The target is an HdeA/HdeB family protein from Rhodobacterales.

Target sequence: MTRIALALLLLATPALAQETKEASCGYQAQVIRAIQEARMDRVKLRDVMKVIVASNPPWPANYSKAIPTYAPWVYDQKMRDLRKTDLGTSFEQQCLEQWELIQEQQKQLGN

Starting nanobody, numbered sequentially along the chain: QVQLQESGGGLVQAGGSLRLSCAASGNNDGLVFMGWYRQAPGKEREFVAGILMSLTRAADSVKGRFTISRDNAKNTVYLQMNSLKPEDTAVYYCAAFYFPEVELYWGQGTQVTVSS

Predicted structure:
Amino acid sequence: MTRIALALLLLATPALAQETKEASCGYQAQVIRAIQEARMDRVKLRDVMKVIVASNPPWPANYSKAIPTYAPWVYDQKMRDLRKTDLGTSFEQQCLEQWELIQEQQKQLGN
Amino acid sequence: QVQLQESGGGLVQAGGSLRLSCAASGNNDGLVFMGWYRQAPGKEREFVAGILMSLTRAADSVKGRFTISRDNAKNTVYLQMNSLKPEDTAVYYCAAFYFPEVELYWGQGTQVTVSS
């Protein structure tokens, strides 16, 4: 019995699959949640990038580049509001809505 | 990849007003963050004001004088700068995230010069 095990290697090249809007918005929501968690744990703003990256987060590593930009927005929230609000879910919903609006405008402009 | 086109810079007298625009166009990612940074000669680039989804933020140095807004239908952010001071003189850069690469993209900058 010849094991043509070679066949499995090529067909599973996820590098050809483009990142969907759902995946992108989901990863960004995870980043926002991690920042919110760090804030609630009283991690200082200047340390939040290092702390989150050191935790081996589950998103593709390049998404961590958003932390310095997103963190001040989360840190400006009052702690009482952070306990009541899932910023990640809200972010994800708005991200998906914004993505669709841009696509429709590009279609209308002939892009 | 997001393409950013700034406009509205120029020379203005102290106490005057100026309105900057940054139109975003191009590839398929949503505009999650758009904002303005500025860089004066010999200084590091600093945050001025921005919009993260529905949340706006402005640096303490410009609060009460600068207002950021967005027209979602046009993917354009505006920076209304009132009560301008010579210290506001800088190159103003629009910034946004490009998806899926998740990197800050910068416009080419627009010069704002406030004369005394």

All structures and outcomes here are computed, with changes in binding scored from predicted interfaces rather than measured experimentally.

The first design changes the nanobody's methionine 53 to leucine and valine 102 to leucine. Met53, in CDR2, lies against the target's Phe91, Gln94, Cys95 and Gln98, while Val102, in CDR3, meets its Tyr63. The pair ranks better and becomes the running best. Leu53 keeps the same neighbours, and the longer Leu102 also reaches the target's Asn62. A snugger nonpolar fit is plausible, though neither substitution is tested alone.

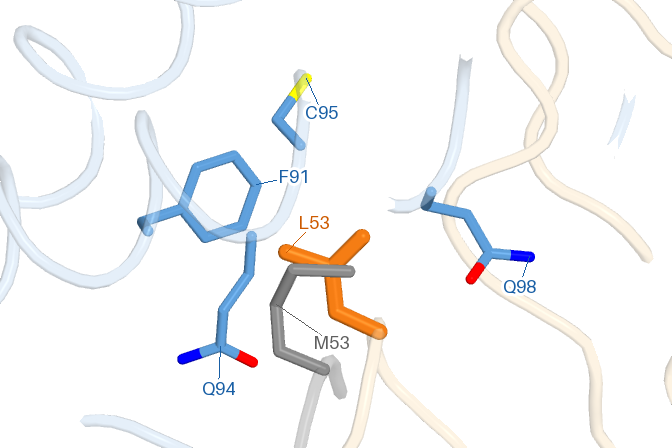
Methionine 53 to leucine beside Phe91, Gln94, Cys95 and Gln98, with the old side chain gray, the new orange and target residues blue. Only one of the repeated predictions is pictured each time, with dashes for its possible hydrogen bonds; some don't hold up in repeat predictions, and the text doesn't count them.

Next come asparagine 28 to aspartate in CDR1 and threonine 56 to histidine in CDR2. Asn28 only grazes the target's Ile102 and Gln106, and Thr56 its Trp73. This design is far inferior by the score and cannot be placed reliably on the target. Such light contacts don't explain the drop.

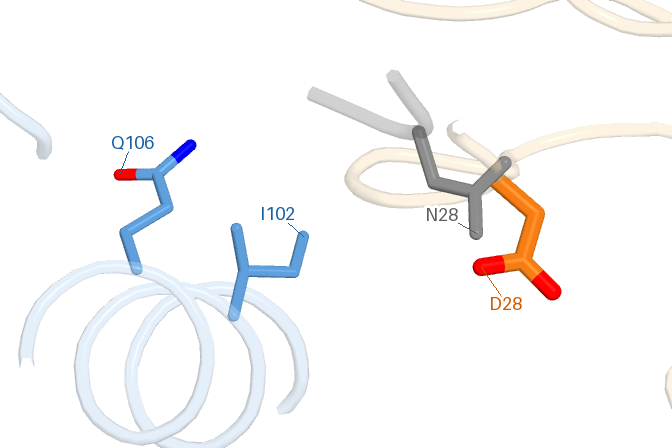
Asparagine 28 to aspartate near the target's Ile102 and Gln106.

Arginine 57 to serine alters a CDR2 residue that rests on the target's Pro72 and Trp73 and forms a salt bridge with its Asp76. It ranks worse. Serine still touches Trp73 and hydrogen-bonds to the target's Gln77, but in this setting that probably doesn't make up for the lost charge pair.

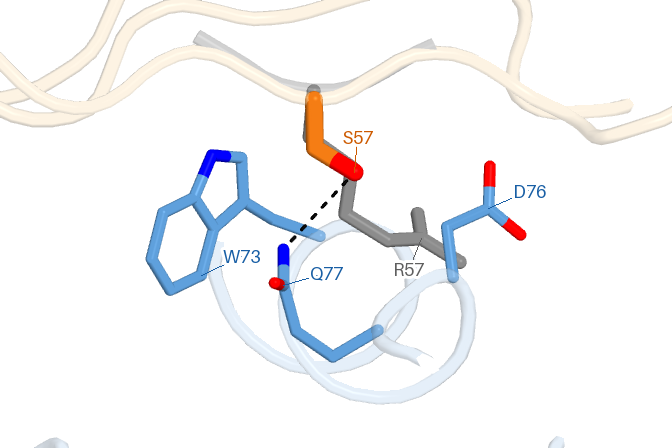
Arginine 57 to serine with the target's Trp73, Asp76 and Gln77, the old binder overlaid on the new pose.

Another design combines leucine 52 to methionine, leucine 53 to arginine and leucine 104 to tryptophan. Leu52 sits among the target's Tyr70, Trp73 and Phe91, Leu53 covers the patch around its Phe91 and Gln94, and Leu104 brushes its Thr69. The result ranks far worse, with no dependable binding pose. A charge on the partly nonpolar patch at position 53 is one suspect among the three.

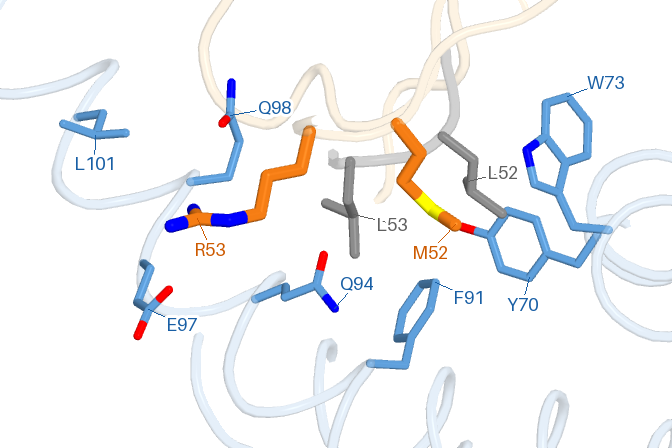
Leucine 53 to arginine and leucine 52 to methionine, overlaid on the earlier pose near the target's Tyr70, Trp73, Phe91 and Gln94.

Leucine 55 to serine involves a CDR2 residue that leans on the target's Trp73 and hydrogen-bonds to it through the backbone. This one is superior by the score and is carried forward. Ser55 hardly meets Trp73, so contacts don't account for the gain; a small polar residue may simply suit the loop.

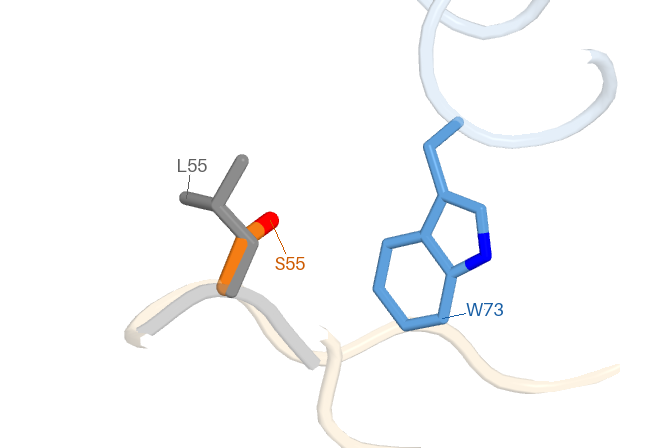
Leucine 55 to serine beside the target's Trp73.

On that background come aspartate 29 to leucine, arginine 57 to serine and proline 100 to valine. Asp29 touches the target's Trp99, Arg57 still pairs with its Asp76, and Pro100 skims its Asn62. The design ranks better, and all three are kept. The pose shifts, bringing Leu29 against the target's Gln105 and Gln106, Val100 against Trp99, and Ser57 against Asp76. The nanobody's framework Lys63 now forms the salt bridge with Asp76, which may be why losing arginine is tolerated here. Nonpolar residues at 29 and 100 may also suit the target's helical surface, but the credit can't be divided.

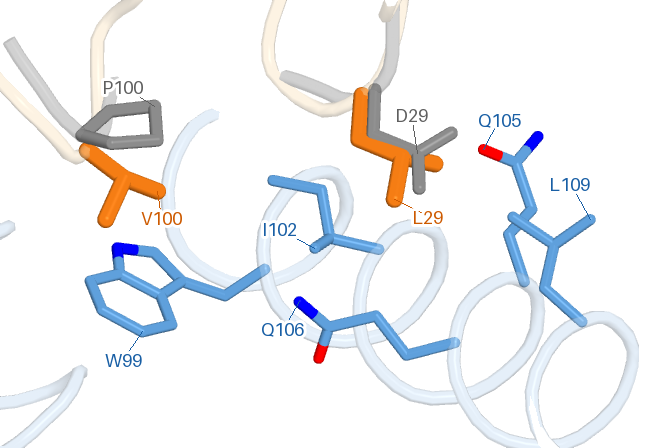
Aspartate 29 to leucine and proline 100 to valine near the target's Trp99, Gln105 and Gln106, the old binder overlaid on the new pose.

Leucine 53 to isoleucine is then paired with glutamate 103 to proline. Leu53 now contacts the target's Gln94 and Gln98, and Glu103, in CDR3, forms a salt bridge with its Lys65. By the score this is far inferior, and its placement is uncertain. Proline removes the charge and restricts the backbone, while isoleucine branches closer to the main chain; either could disturb a loop.

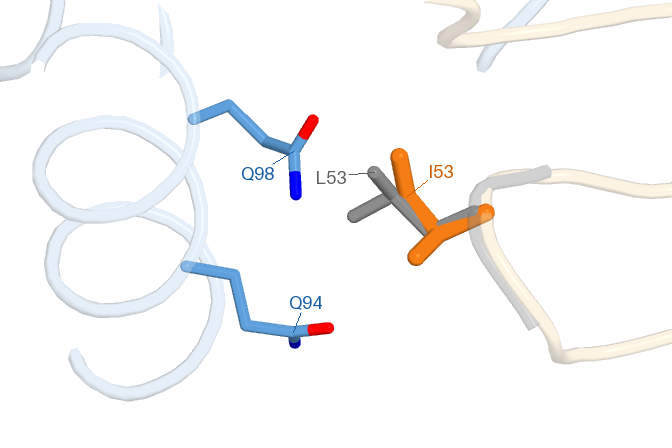
Leucine 53 to isoleucine, overlaid on the earlier pose by the target's Gln94 and Gln98.

The following design has leucine 52 to isoleucine and leucine 53 to aspartate, at positions touching the target's Tyr70 and Trp73, and its Gln94 and Gln98, respectively. It ranks far worse. Ile52 retains both aromatic neighbours, but Asp53 makes only faint contact with Gln94, so the short, charged side chain is the likelier cause.

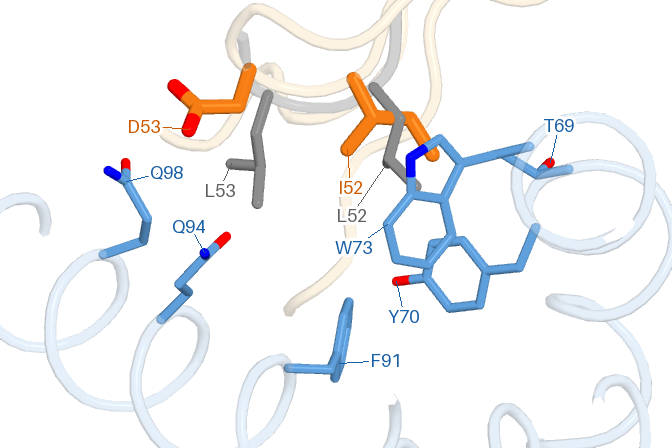
Leucine 52 to isoleucine and leucine 53 to aspartate with the target's Tyr70, Trp73, Gln94 and Gln98.

Glutamate 103 to aspartate shortens the partner of the target's Lys65. The ranking is about the same, and the running best stays. The salt bridge goes, while the nanobody's Leu102 gains a backbone hydrogen bond with Lys65. Either that compensates or the bridge contributes little.

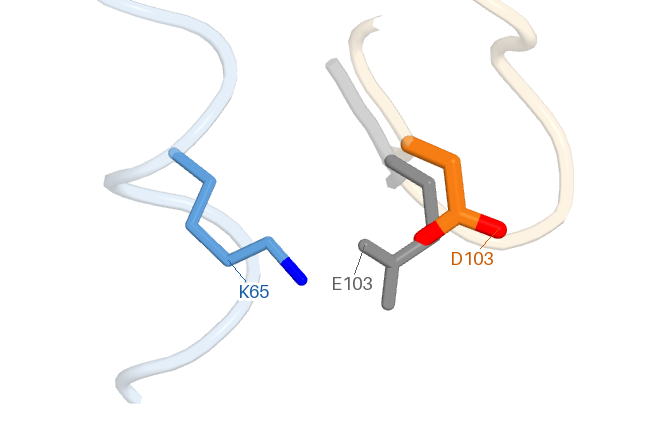
Glutamate 103 to aspartate beside the target's Lys65.

Glycine 30 to leucine, leucine 53 to tryptophan and phenylalanine 99 to tryptophan all add bulk. Gly30 grazes the target's Ile102, Leu53 meets its Gln94 and Gln98, and CDR3's Phe99 nestles against its Cys95, Gln98, Trp99 and Ile102, with a backbone hydrogen bond to its Gln28. Together they rank worse. Leu30 rests on Ile102 and Trp53 reaches Phe91 and Cys95, but the new tryptophan at 99 loses Cys95. The nanobody's Leu29 also leaves Gln105, and its Glu103 bridge breaks, suggesting that the bulk displaces other contacts.

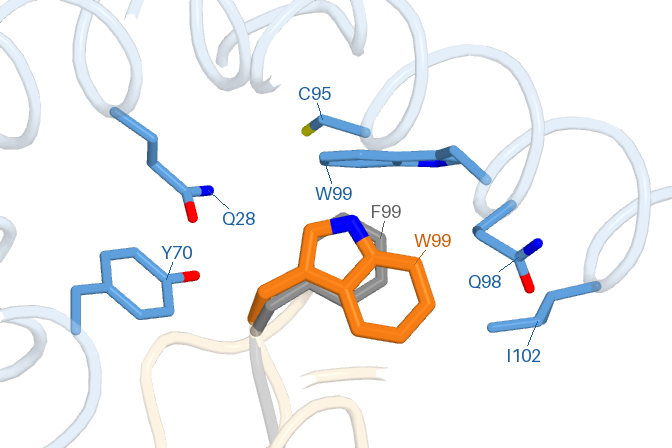
Phenylalanine 99 to tryptophan among the target's Gln28, Cys95, Gln98, Trp99 and Ile102.

Serine 57 to asparagine enlarges the residue lying against the target's Asp76. This substitution alone is far inferior by the score. Asn57 keeps that contact and adds a hydrogen bond to the backbone of the target's Pro72, so the contacts leave the decline unexplained.

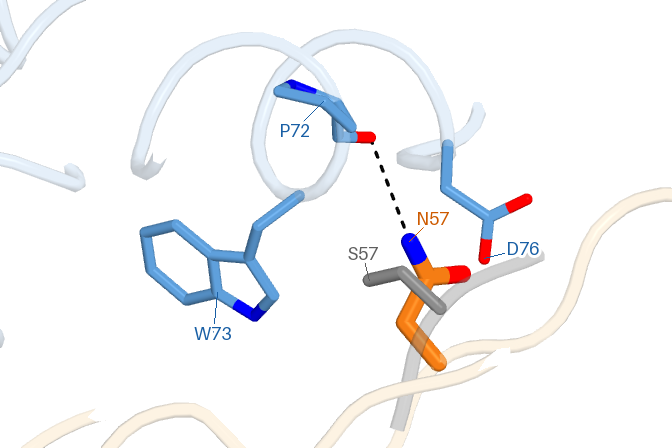
Serine 57 to asparagine with the target's Pro72, Trp73 and Asp76.

With leucine 102 to isoleucine, the residue in question touches the target's Asn62 and Tyr63. The score hardly distinguishes the two designs, so leucine remains. Isoleucine keeps Tyr63 and trades Asn62 for the target's Gln28, suggesting that this site accepts either nonpolar shape.

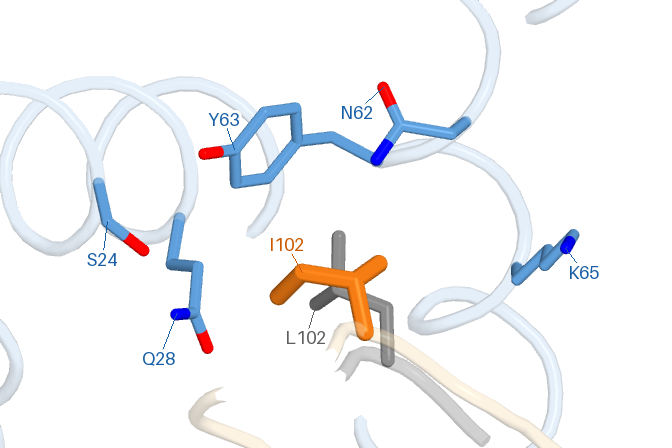
Leucine 102 to isoleucine near the target's Gln28, Asn62 and Tyr63.

Leucine 53 to phenylalanine returns to the contact with the target's Gln94 and Gln98. It ranks better and takes over as the running best. The ring keeps both glutamines and reaches the target's Phe91, probably covering nonpolar surface that leucine misses in this pose. The nanobody's Leu29 and Leu102 also gain backbone hydrogen bonds with the target's Gln98 and Lys65, respectively.

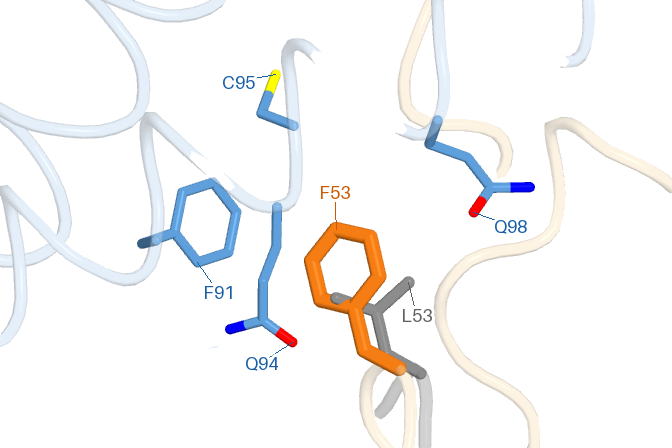
Leucine 53 to phenylalanine beside the target's Phe91, Gln94, Cys95 and Gln98.

In CDR3, phenylalanine 97 to tryptophan accompanies phenylalanine 99 to proline. Phe97 lies on the target's Ala66, Thr69 and Tyr70, and Phe99 occupies the patch from its Cys95 to Ile102. The outcome is far inferior by the score. The pose shifts, and the tryptophan at 97 adds hydrogen bonds to the target's Gln28 and Tyr70, but Pro99 retains only the backbone bond to Gln28. Vacating the hydrophobic patch probably outweighs those additions.

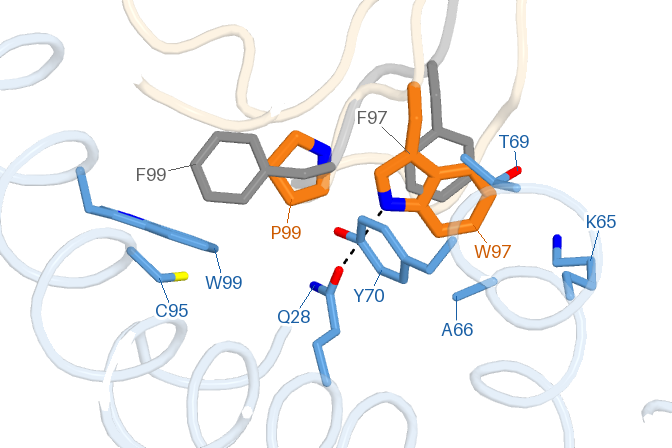
Phenylalanine 97 to tryptophan and phenylalanine 99 to proline near the target's Gln28, Tyr70, Cys95 and Trp99.

Leucine 52 to phenylalanine and phenylalanine 53 to glutamate both affect neighbours of the target's Phe91. Leu52 also touches its Tyr70 and Trp73, and Phe53 its Gln94 and Gln98. This design ranks far worse. Phe52 loses Tyr70, Glu53 only brushes Gln94, and the nanobody's Leu29 loses its contacts with Gln98, Ile102 and Gln105. Charge at 53 again looks unsuitable, though it always arrives with a substitution at 52.

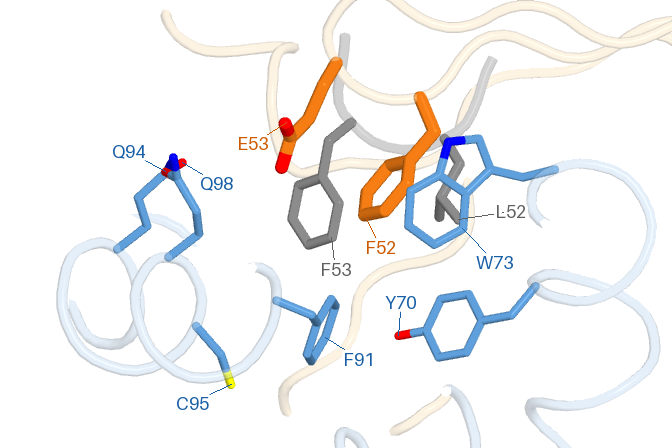
Leucine 52 to phenylalanine and phenylalanine 53 to glutamate with the target's Tyr70, Trp73, Phe91 and Gln94.

Glycine 30 to valine is combined with phenylalanine 99 to tyrosine and glutamate 103 to arginine. Gly30 skims the target's Ile102, Phe99 covers its Cys95, Gln98, Trp99 and Ile102, and Glu103 pairs with its Lys65. By the score, the combination is far inferior. Val30 meets Gln98 and Ile102, and Tyr99 adds hydrogen bonds to the backbone of Cys95 and Trp99, but Arg103 finds no stable partner. Repulsion from Lys65 may contribute, as may the nanobody's Leu29 losing hold of Gln98 and Ile102.

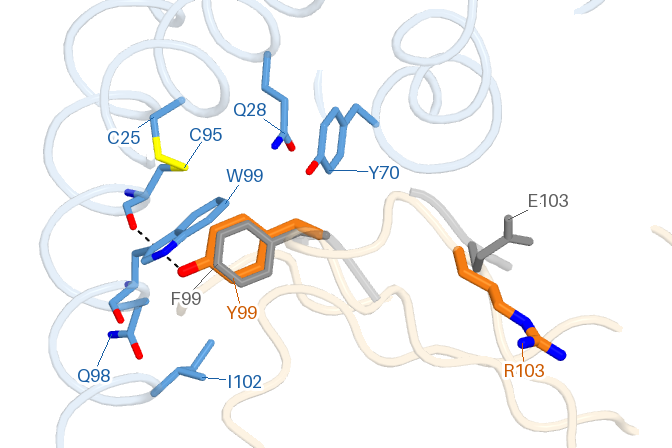
Phenylalanine 99 to tyrosine and glutamate 103 to arginine, with the target's Gln28, Cys95, Trp99 and Ile102.

The best design overall is the one that introduces Phe53, and it also carries Leu29, Ser55, Ser57, Val100 and Leu102. It ranks far better than the start, and its interface is predicted with confidence.

Final sequence: QVQLQESGGGLVQAGGSLRLSCAASGNNLGLVFMGWYRQAPGKEREFVAGILFSSTSAADSVKGRFTISRDNAKNTVYLQMNSLKPEDTAVYYCAAFYFVELELYWGQGTQVTVSS

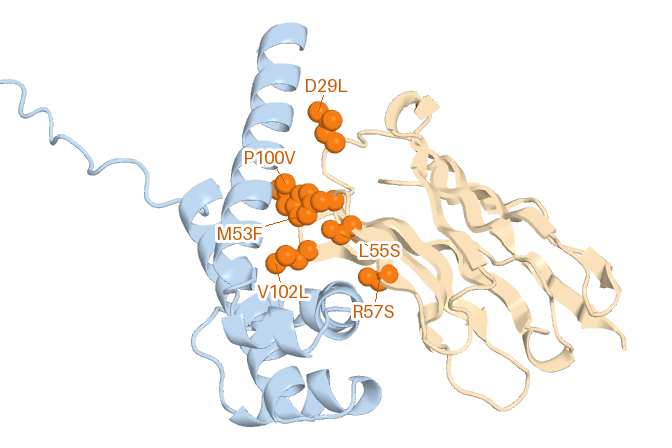
The final complex, with the target pale blue, the nanobody pale orange and side chains that differ from the start as orange spheres.

Against this target, the predictions favor mostly nonpolar coverage of its helices. In CDR2, that means Leu52 among the target's Tyr70, Trp73 and Phe91, Phe53 across its Phe91, Gln94 and Gln98, and small serines at 55 and 57. In CDR3, Phe97 covers the target's Ala66, Thr69 and Tyr70, Phe99 and Val100 meet its Trp99, and leucine or isoleucine at 102 rests on its Tyr63. CDR1's Leu29 extends the interface to the target's Leu101, Ile102 and Gln105. The predictions also favor keeping a positive partner for the target's Asp76, here Lys63, and an acidic residue at 103 near its Lys65.

They most clearly disfavor asparagine at 57. From combined substitutions, and so less certainly, they argue against charge at 53, proline or arginine at 103, replacing Phe99, and adding bulk at 30. Extra hydrogen bonds alone do not ensure better predicted binding.